# Designing a nanobody against a Pseudomonas DUF2441 protein

The target is a DUF2441 domain-containing protein from Pseudomonas, and the sequence shown may be a single domain of it. The binding site spans helices and loops, mixing nonpolar side chains, exposed backbone and charged groups.

Target sequence: MDLYTVDRLGALASGMECGLVEHQDINPQAIADLIKEFCPGGISRHGDRYLASMPSGDSVTDANTEMLFELVRQAKYPDRPSRYQSIFAVDTIDAARLFAGTYGNYPCNIYQLNSPGAFRADMGLLDARYSEVRKVWHANRYWQGLPHPDAQPFWEYLVPCPVVIGALV

Starting nanobody (VHH): QVQLQESGGGLVQPGGSLRLSCAASGSISDFLSLGWYRQPPGKQREWVATIRSSGSIRYADSVKGRFAISRDNAKNTVYLQMNDLKPEDTAVYYCNAFWPSNNSWGQGTQVTVSS

Here is the predicted structure of the unmutated complex.
């Protein structure tokens, strides 16, 4: 299956390996140790933004919603890849171009990915504009690979790091 | 799911102007982004312009300075003002309203720039 990832930051190149990072400059050490416990082996850029940092800018999700989804994953769906340890992809070029237009630093390159271990989930479930109990219900559906109950799905793929970046599209 | 309908396309000479409109069947104020995309003949759909919920506006390099995106929330309408049109702007233009649980596309309007 062909997957496509958007290079929002101009940091990707064909053949590059996107891995996990263990940050050494997080203080106090107890917080750094907690991140290592939560995410053994390190975090992706998404984990850096939403777990290790205070995210800003336009988004459908927020740090609290991301943490809620991760806690549900750890409690009930531990075989699913963590969002804090993945890069994200879509399965059509049109969806990738929509992502680039919505979120990207322009111009944005789009790369193909191999999909071993990719997990498909409905991005519509990550919406922070719901009550906490509704978000728990949405998190369970997300980790089951089920669609939003009230809407057409917008499928995203969690591709666990490390991953090798494919050809420029 | 909101329904989108583009209008205002047509045949225009190089250097001319057109204004595209995108009428929505419901509120456009709750989307993360509103945007215009175009599909030139024989090519893949490409991004043109986006207005985000924050008010941030971005343009593709090929149209920057010539095109202007705007919206009127009271009329549930998104606009694309296209000035100084060139033959390479010939395409079907699509309106998009995006939220992951509410991703809507219009049916497109043809713009042809020809001498």
């Amino acid at each position: 299956m062909d997957l496509y990832t958007v290079d929002r930051l101009g940091a990707l190149a064909s053949g590059m390996e996107c891995g996990l990072v263990e940050h050494q400059d997080i203080n106090p050490q107890a917080i750094a140790d907690l991140i290592k416990e939560f995410c053994p082996g390190g975090i992706s850029r998404h984990g850096d933004r939403y777990l290790a940092s205070m995210p800003s800018g336009d988004s459908v999700t927020d740090a609290n919603t991301e943490m809620l989804f991760e806690l549900v994953r750890q409690a009930k769906y531990p075989d699913r890849p963590s969002r804090y340890q993945s890069i994200f992809a879509v399965d059509t070029i049109d969806a990738a171009r929509l992502f680039a237009g919505t979120y990207g630093n322009y111009p944005c390159n789009i790369y193909q990915l191999n999909s071993p271990g990719a997990f498909r989930a409905d991005m519509g479930l990550l919406d922070a504009r719901y009550s906490e109990v509704r978000k728990v219900w949405h998190a369970n559906r997300y980790w089951q690979g089920l669609p939003h109950p009230d809407a057409q799905p917008f499928w995203e793929y969690l591709v666990p790091c490390p991953v090798v970046i494919g050809a420029l599209v | 799911q909101v329904q989108l309908q583009e209008s205002g396309g047509g045949l225009v000479q190089p250097g001319g102007s057109l204004r595209l409109s995108c009428a929505a069947s419901g509120s456009i104020s709750d989307f993360l982004s509103l945007g215009w995309y175009r599909q030139p003949p024989g090519k893949q759909r490409e991004w043109v312009a986006t207005i985000r919920s924050s008010g941030s506006i971005r343009y593709a390099d090929s149209v920057k300075g010539r095109f202007a995106i705007s919206r009127d929330n009271a009329k549930n309408t998104v606009y694309l003002q296209m000035n100084d049109l060139k033959p390479e702007d010939t395409a079907v233009y699509y309106c998009n309203a995006f939220w992951p649980s509410n991703n809507s596309w219009g049916q497109g309007t043809q713009v042809t720039v020809s001498s």

Every structure and every effect on binding described here comes from computation, not from experiment. Residues are numbered sequentially along each chain, not by an antibody scheme. Each variant is built on and compared with the parent sequence, meaning the best design up to that point. All substitutions are in the binder.

## 1. N96K

The binder's Asn96, in CDR3, only grazes target Leu98. In which direction is N96K predicted to push binding?

Sharply downward, so the parent sequence stays. The variant has no reliable modelled pose. A long, charged lysine is probably hard to accommodate beside a nonpolar leucine.

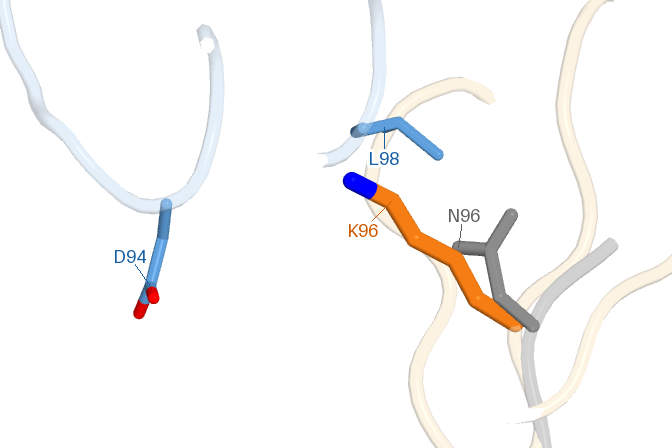
N96K is laid onto the parent's pose near target Asp94 and Leu98, with the old side chain gray, the new one orange and target residues blue. Each close-up shows one of several predicted models, with close polar atoms joined by dashes; the description keeps to bonds found in a majority of the models.

## 2. S101G

The binder's Ser101, in CDR3, lightly touches target Gly124, Asp127, His148, Ala151 and Gln152. True or false: relative to the parent sequence, S101G is expected to favor binding?

False; it is expected to disfavor binding and is dropped. Gly101 forms a backbone-to-backbone hydrogen bond with target Gln152, but losing the hydroxyl and loosening the loop may cost more than that bond returns.

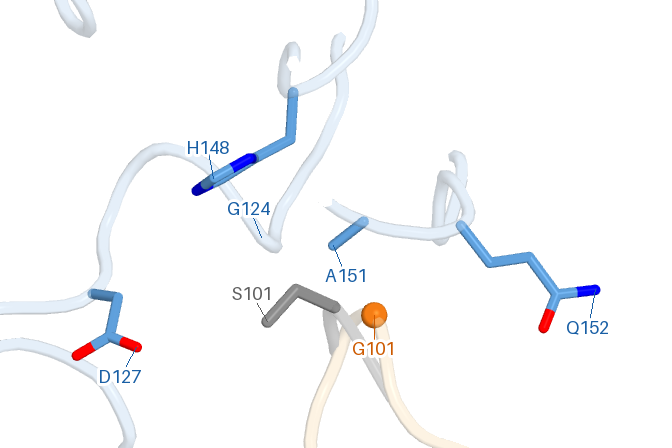
S101G is shown with target Gly124, Asp127, His148, Ala151 and Gln152.

## 3. R58L

The binder's Arg58, in CDR2, brushes target Tyr106. Assume R58L is introduced: is binding predicted to drop?

Yes, it is predicted to drop, and the parent sequence stands. Leu58 makes only faint contact with target Gly104 and Tyr106. Binder Arg52 gains a hydrogen bond to the backbone of target Gly101, while binder Asp30 loses its backbone hydrogen bond to target Arg129. That distant loss may contribute, as the local contacts explain little.

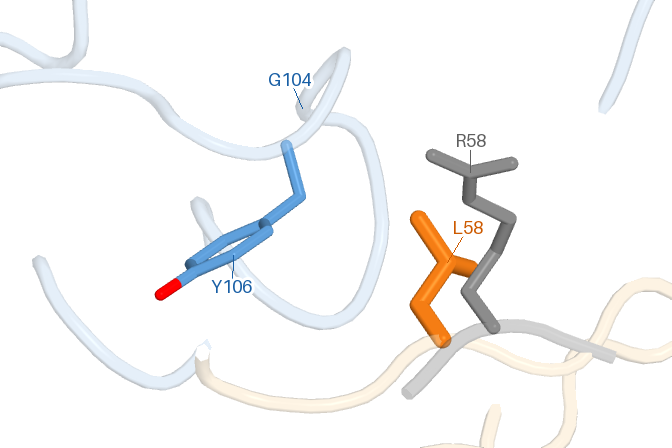
R58L is shown with target Gly104 and Tyr106.

## 4. S101W

Binder Ser101 sits loosely against target Gly124, Asp127, His148, Ala151 and Gln152. Which way does S101W move predicted binding?

Steeply downward, and serine stays. No dependable pose emerges, which suggests that the bulky indole does not fit between these target loops.

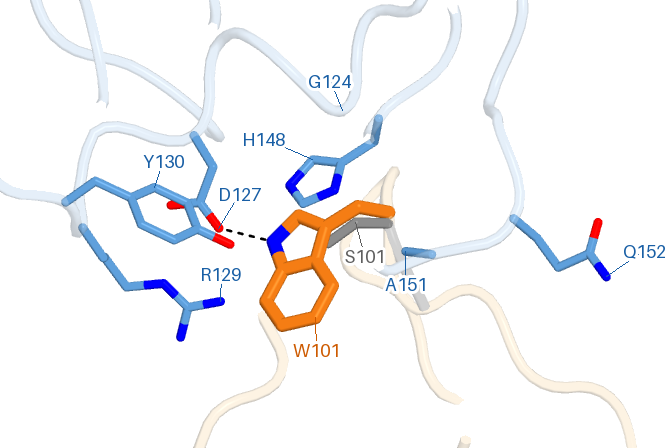
S101W is shown among target residues including Gly124, Asp127, Tyr130 and His148.

## 5. R52D

The binder's Arg52, in CDR2, hydrogen-bonds to the backbone of target Thr102 and Gly104 and rests against target Tyr103. True or false: R52D is predicted to improve on the parent sequence?

False; predicted binding is far worse, and the variant is discarded. It cannot be placed on the target with confidence. Aspartate cannot donate hydrogen bonds as arginine does, and nearby target Asp58 probably repels it.

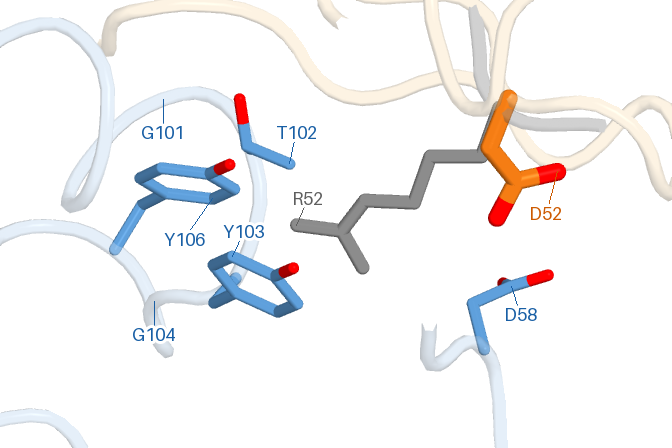
R52D is laid onto the parent's pose near target Asp58, Thr102, Tyr103 and Gly104.

## 6. N103G

The binder's Asn103, in CDR3, skims target Leu98 and Phe154. If N103G is made, is binding predicted to fall?

Yes, it is predicted to fall a long way, so asparagine is retained. Gly103 has no consistent contact with the target. Elsewhere, binder Arg52, Phe98 and Pro100 gain packing against target Asp58, Tyr103 and Phe154, respectively. These gains do not explain the result; glycine may make CDR3 too flexible.

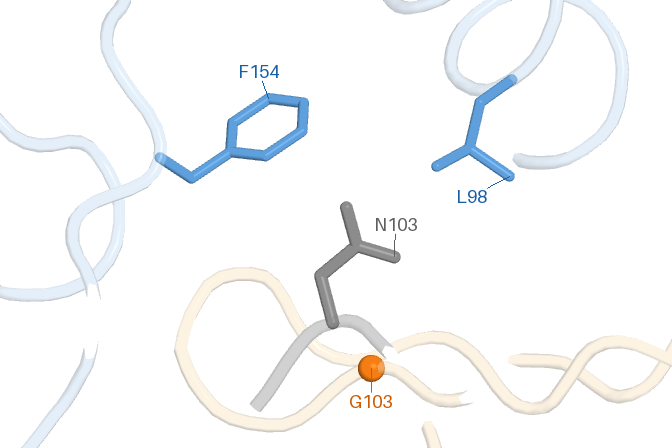
N103G is shown with target Leu98 and Phe154.

## 7. L32D+R52K+W99R

Binder Leu32, in CDR1, lies against target Asp58, Ser59, Thr102 and Tyr103. Binder Arg52 contacts target Tyr103 and bonds to the backbone on either side of it. Binder Trp99, in CDR3, covers target Val60, Asp127 and Arg129, hydrogen-bonding to the aspartate. In which direction does L32D+R52K+W99R push predicted binding?

Upward, and this variant becomes the parent sequence. Asp32 forms a salt bridge with target Arg129, and both packs against and hydrogen-bonds to target Tyr103. Lys52 forms a salt bridge with target Asp58 and keeps the bond to the target's Gly104 backbone. Arg99 pairs with target Asp127, although it also lies against the like-charged target Arg129.

In the binder's framework, Gln44 now meets target Ile93 and Arg45 forms a salt bridge with target Asp94. Binder Ser53 and Ser54 lose their hydrogen bonds to target Asp58. Better charge matching is the likely benefit, but no single substitution can be credited.

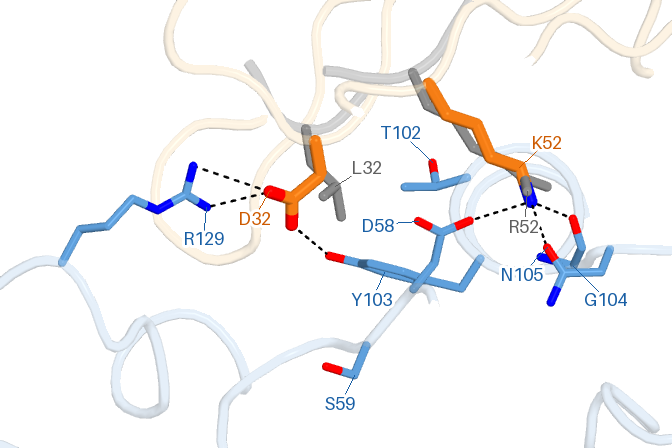
R52K and L32D are shown with target residues including Asp58, Tyr103, Gly104 and Arg129.

## 8. D32Y+P100L+S101D

Binder Asp32 engages target Tyr103 and Arg129. In CDR3, Pro100 rests on target Val60, Met123 and Asp127 and shares a backbone hydrogen bond with target Gly124. Binder Ser101 now touches that glycine and hydrogen-bonds to target Asp127 and Tyr130. True or false: D32Y+P100L+S101D is expected to favor binding?

False; it is expected to disfavor binding strongly, and none of the three is kept. There is no trustworthy pose. Removing a salt bridge and placing an acid beside target Asp127 could both hurt, but the effects cannot be separated.

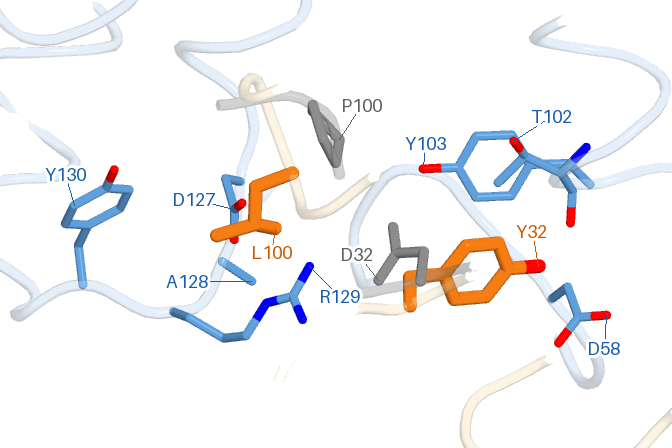
P100L and D32Y are laid onto the parent's pose near target Tyr103, Asp127, Arg129 and Tyr130.

## 9. F98L

The binder's Phe98, in CDR3, nestles among target Leu98, Thr102, Tyr103 and Phe154. Suppose F98L is introduced: is binding predicted to drop?

Yes, the predicted drop is large, and phenylalanine stays. No convincing pose is found. Leucine is nonpolar too, but probably lacks the reach and flat face that this partly aromatic patch needs.

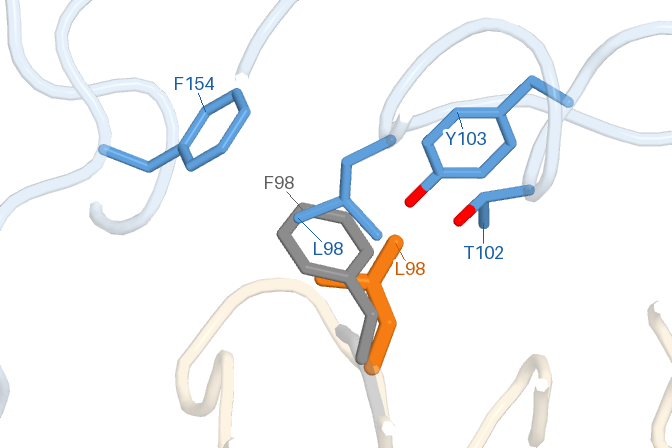
F98L is laid onto the parent's pose beside target Leu98, Thr102, Tyr103 and Phe154.

## 10. R58P

In the current parent sequence, binder Arg58 makes only glancing contact with target Asn105. Which way is R58P predicted to push binding?

Upward, so R58P is carried forward. Pro58 merely grazes target Tyr106, but binder Gln44 gains a hydrogen bond to target Arg97, and binder Ser54 regains its bond to target Asp58. Leucine here fares poorly, albeit in an earlier parent, so the benefit may come from proline's backbone restraint more than from removing arginine.

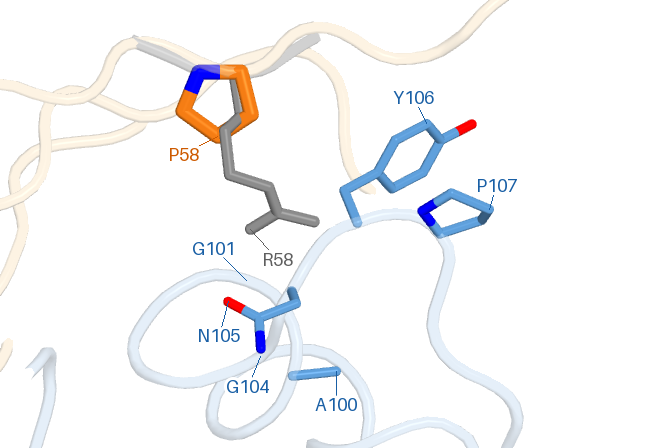
R58P is shown with target residues including Gly104, Asn105 and Tyr106.

## 11. S54Y+F98N+P100L

Binder Ser54, in CDR2, hydrogen-bonds to target Asp58. Binder Phe98 sits among target Leu98, Thr102, Tyr103 and Phe154, and binder Pro100 leans on target Met123. True or false: S54Y+F98N+P100L is predicted to bind better than the parent sequence?

False; it is predicted to bind far worse and is set aside. Its pose is uncertain. Given F98L, losing the aromatic ring is a plausible cause, though either accompanying substitution may contribute.

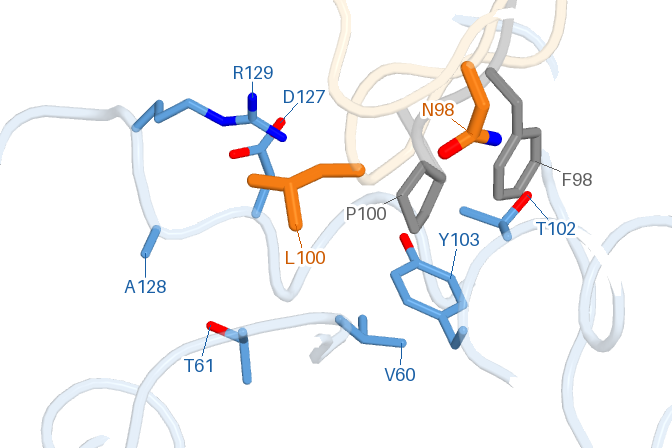
P100L and F98N are laid onto the parent's pose near target Val60, Thr102, Tyr103 and Asp127.

## 12. T50H+Y59K+S101T

In the binder's CDR2, Thr50 and Tyr59 brush target Gly101 and Tyr106, respectively. Binder Ser101 touches target Gly124 and hydrogen-bonds to target Asp127. With T50H+Y59K+S101T in place, is binding predicted to decline?

Yes, a steep decline is predicted, and the parent sequence stands. His50 presses against target Gly101, Lys59 still only brushes target Tyr106, and Thr101 contacts target Gly124, His148 and Ala151. Target Asp127 loses both its hydrogen bond from binder position 101 and its salt bridge with binder Arg99. Those losses may explain the result, though no one substitution can be blamed.

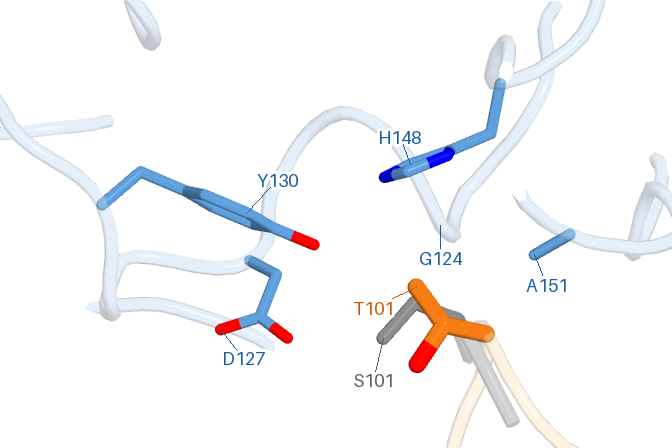
S101T is shown with target Gly124, Asp127, Tyr130, His148 and Ala151.

## 13. F98W

Binder Phe98 occupies the patch formed by target Leu98, Thr102, Tyr103 and Phe154. In which direction does F98W push computed binding?

Far downward, so it is not kept. Trp98 retains those contacts, reaches target Met123 and hydrogen-bonds to target Tyr103. However, binder Pro100 moves from target Met123 to Val60 and Asp127, while binder Ser101 leaves target Gly124 and gains a backbone hydrogen bond to target Asp127. The contacts alone do not explain the loss; the larger ring may strain CDR3.

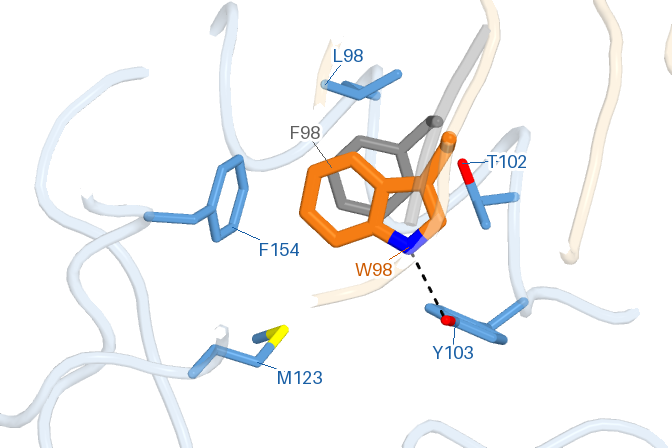
F98W is shown with target Leu98, Thr102, Tyr103, Met123 and Phe154.

## 14. S101Y

Binder Ser101 lies against target Gly124 and hydrogen-bonds to target Asp127. True or false: S101Y is expected to favor binding?

False; predicted binding is much weaker, and serine remains. Tyr101 lies against target His148, Asp150 and Ala151, giving up the serine's contacts. As with tryptophan, the ring seems too large for the space beside target Asp127.

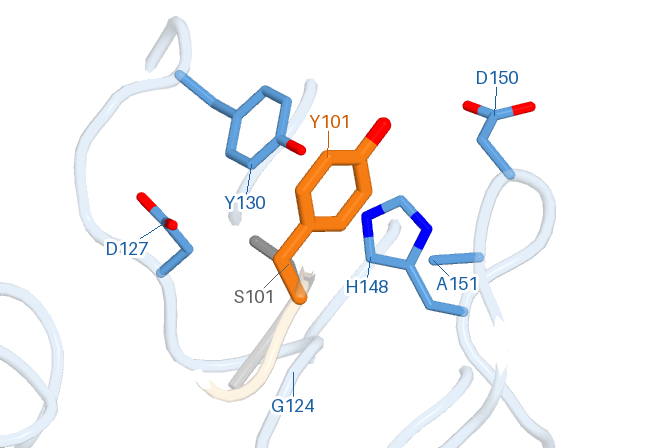
S101Y is shown with target residues including Asp127, His148, Asp150 and Ala151.

## 15. D30Q

The binder's Asp30, in CDR1, hydrogen-bonds through its backbone to target Arg129. Assume D30Q is introduced: is binding predicted to drop?

Yes, it is predicted to drop, so aspartate stays. Gln30 keeps the same bond, and the contacts offer no explanation. A negative charge near target Arg129 may help even without a salt bridge.

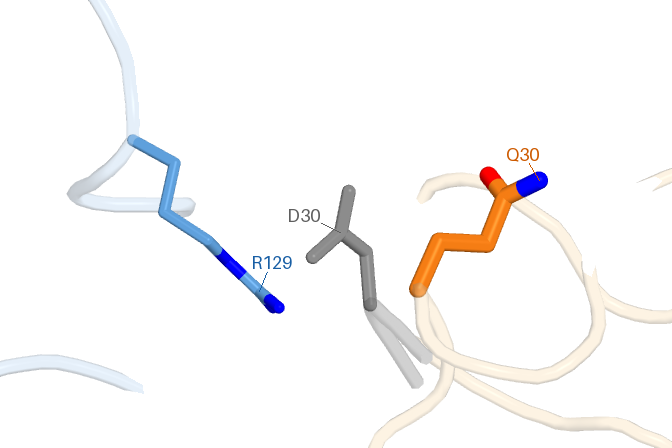
D30Q is shown with target Arg129.

## 16. K52T

Binder Lys52 forms a salt bridge with target Asp58 and bonds to the backbone of target Gly104. Which way does K52T shift predicted binding?

Downward, and lysine is retained. Thr52 hydrogen-bonds to target Asp58, as binder Ser53 and the backbone of binder Ser54 now do too. The lysine's interactions disappear, along with the salt bridge from binder Arg45 to target Asp94. Neutral hydrogen bonds apparently do not make up for the lost charge pairs.

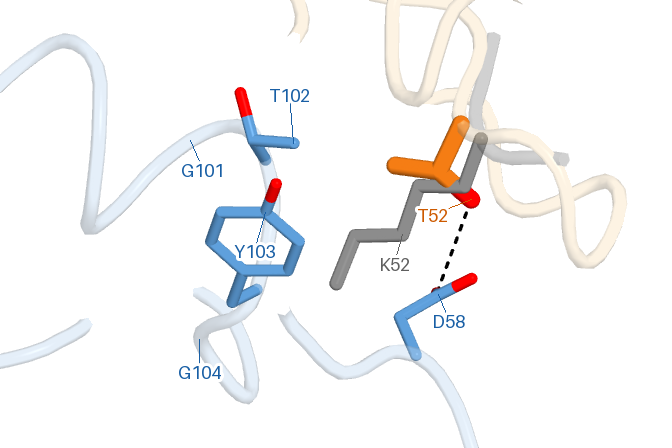
K52T is shown with target residues including Asp58, Thr102 and Gly104.

## 17. S33A

The binder's Ser33, in CDR1, touches and hydrogen-bonds to target Thr102. True or false: relative to the parent sequence, S33A is predicted to favor binding?

True, and it is carried forward. Ala33 loses the hydrogen bond but stays against target Thr102. Binder Tyr37 gains a hydrogen bond to the backbone of target Leu98, and binder Phe98 and Pro100 reach target Met123 and Val60, respectively. Binder Ser101 loses its packing against target Gly124. Removing the hydroxyl may let the surrounding residues settle more closely.

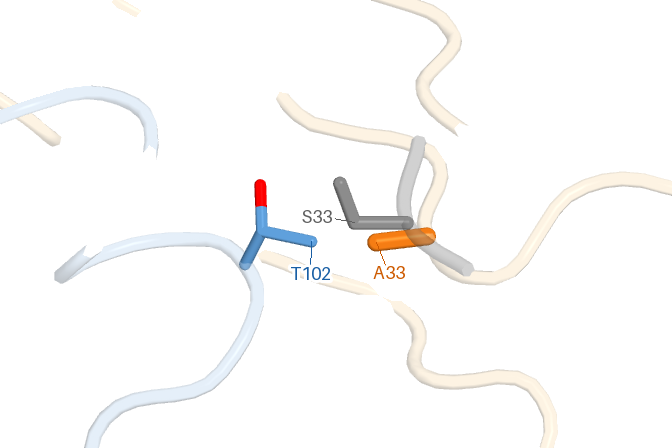
S33A is shown with target Thr102.

## The resulting design

The best design overall carries L32D+S33A+R52K+R58P+W99R. Its predicted binding is far better than the starting nanobody's, and its interface is modelled with confidence.

Final sequence: QVQLQESGGGLVQPGGSLRLSCAASGSISDFDALGWYRQPPGKQREWVATIKSSGSIPYADSVKGRFAISRDNAKNTVYLQMNDLKPEDTAVYYCNAFRPSNNSWGQGTQVTVSS

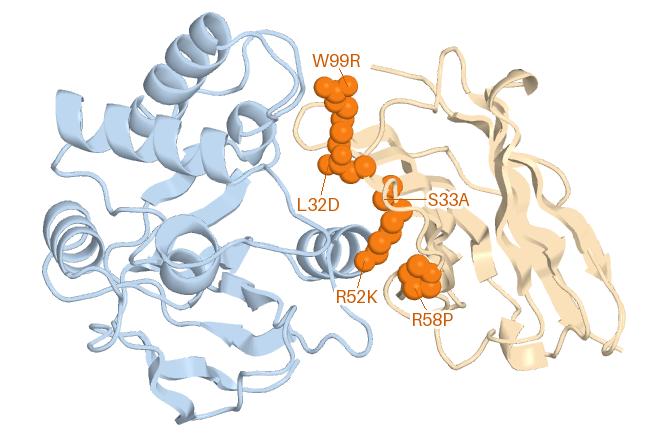
The whole final complex is shown with the target pale blue, the binder pale orange and the side chains that differ from the start as orange spheres.

## What this target wants from a binder

The predictions favor a closely fitted nonpolar center. Phenylalanine at binder position 98 covers target Leu98, Thr102, Tyr103, Met123 and Phe154, and both leucine and tryptophan do far worse. Binder Ala33 suits the spot against target Thr102, while framework Tyr37 and Trp105 rest on target Leu98.

Around that center, they favor complementary charges: binder Asp32, Arg45, Lys52 and Arg99 pair with target Arg129, Asp94, Asp58 and Asp127, respectively, although the substitutions at 32, 52 and 99 are supported as a group. They also favor an acid at binder position 30, proline at 58, and a small serine at 101 that can hydrogen-bond to target Asp127 and Tyr130.

The predictions argue against an acid or threonine at binder position 52, lysine at 96, large rings at 101, and glycine at 101 or 103. Extra contacts alone are a poor guide: the modelled interface appears to depend more on matched charge, side-chain size and loop shape.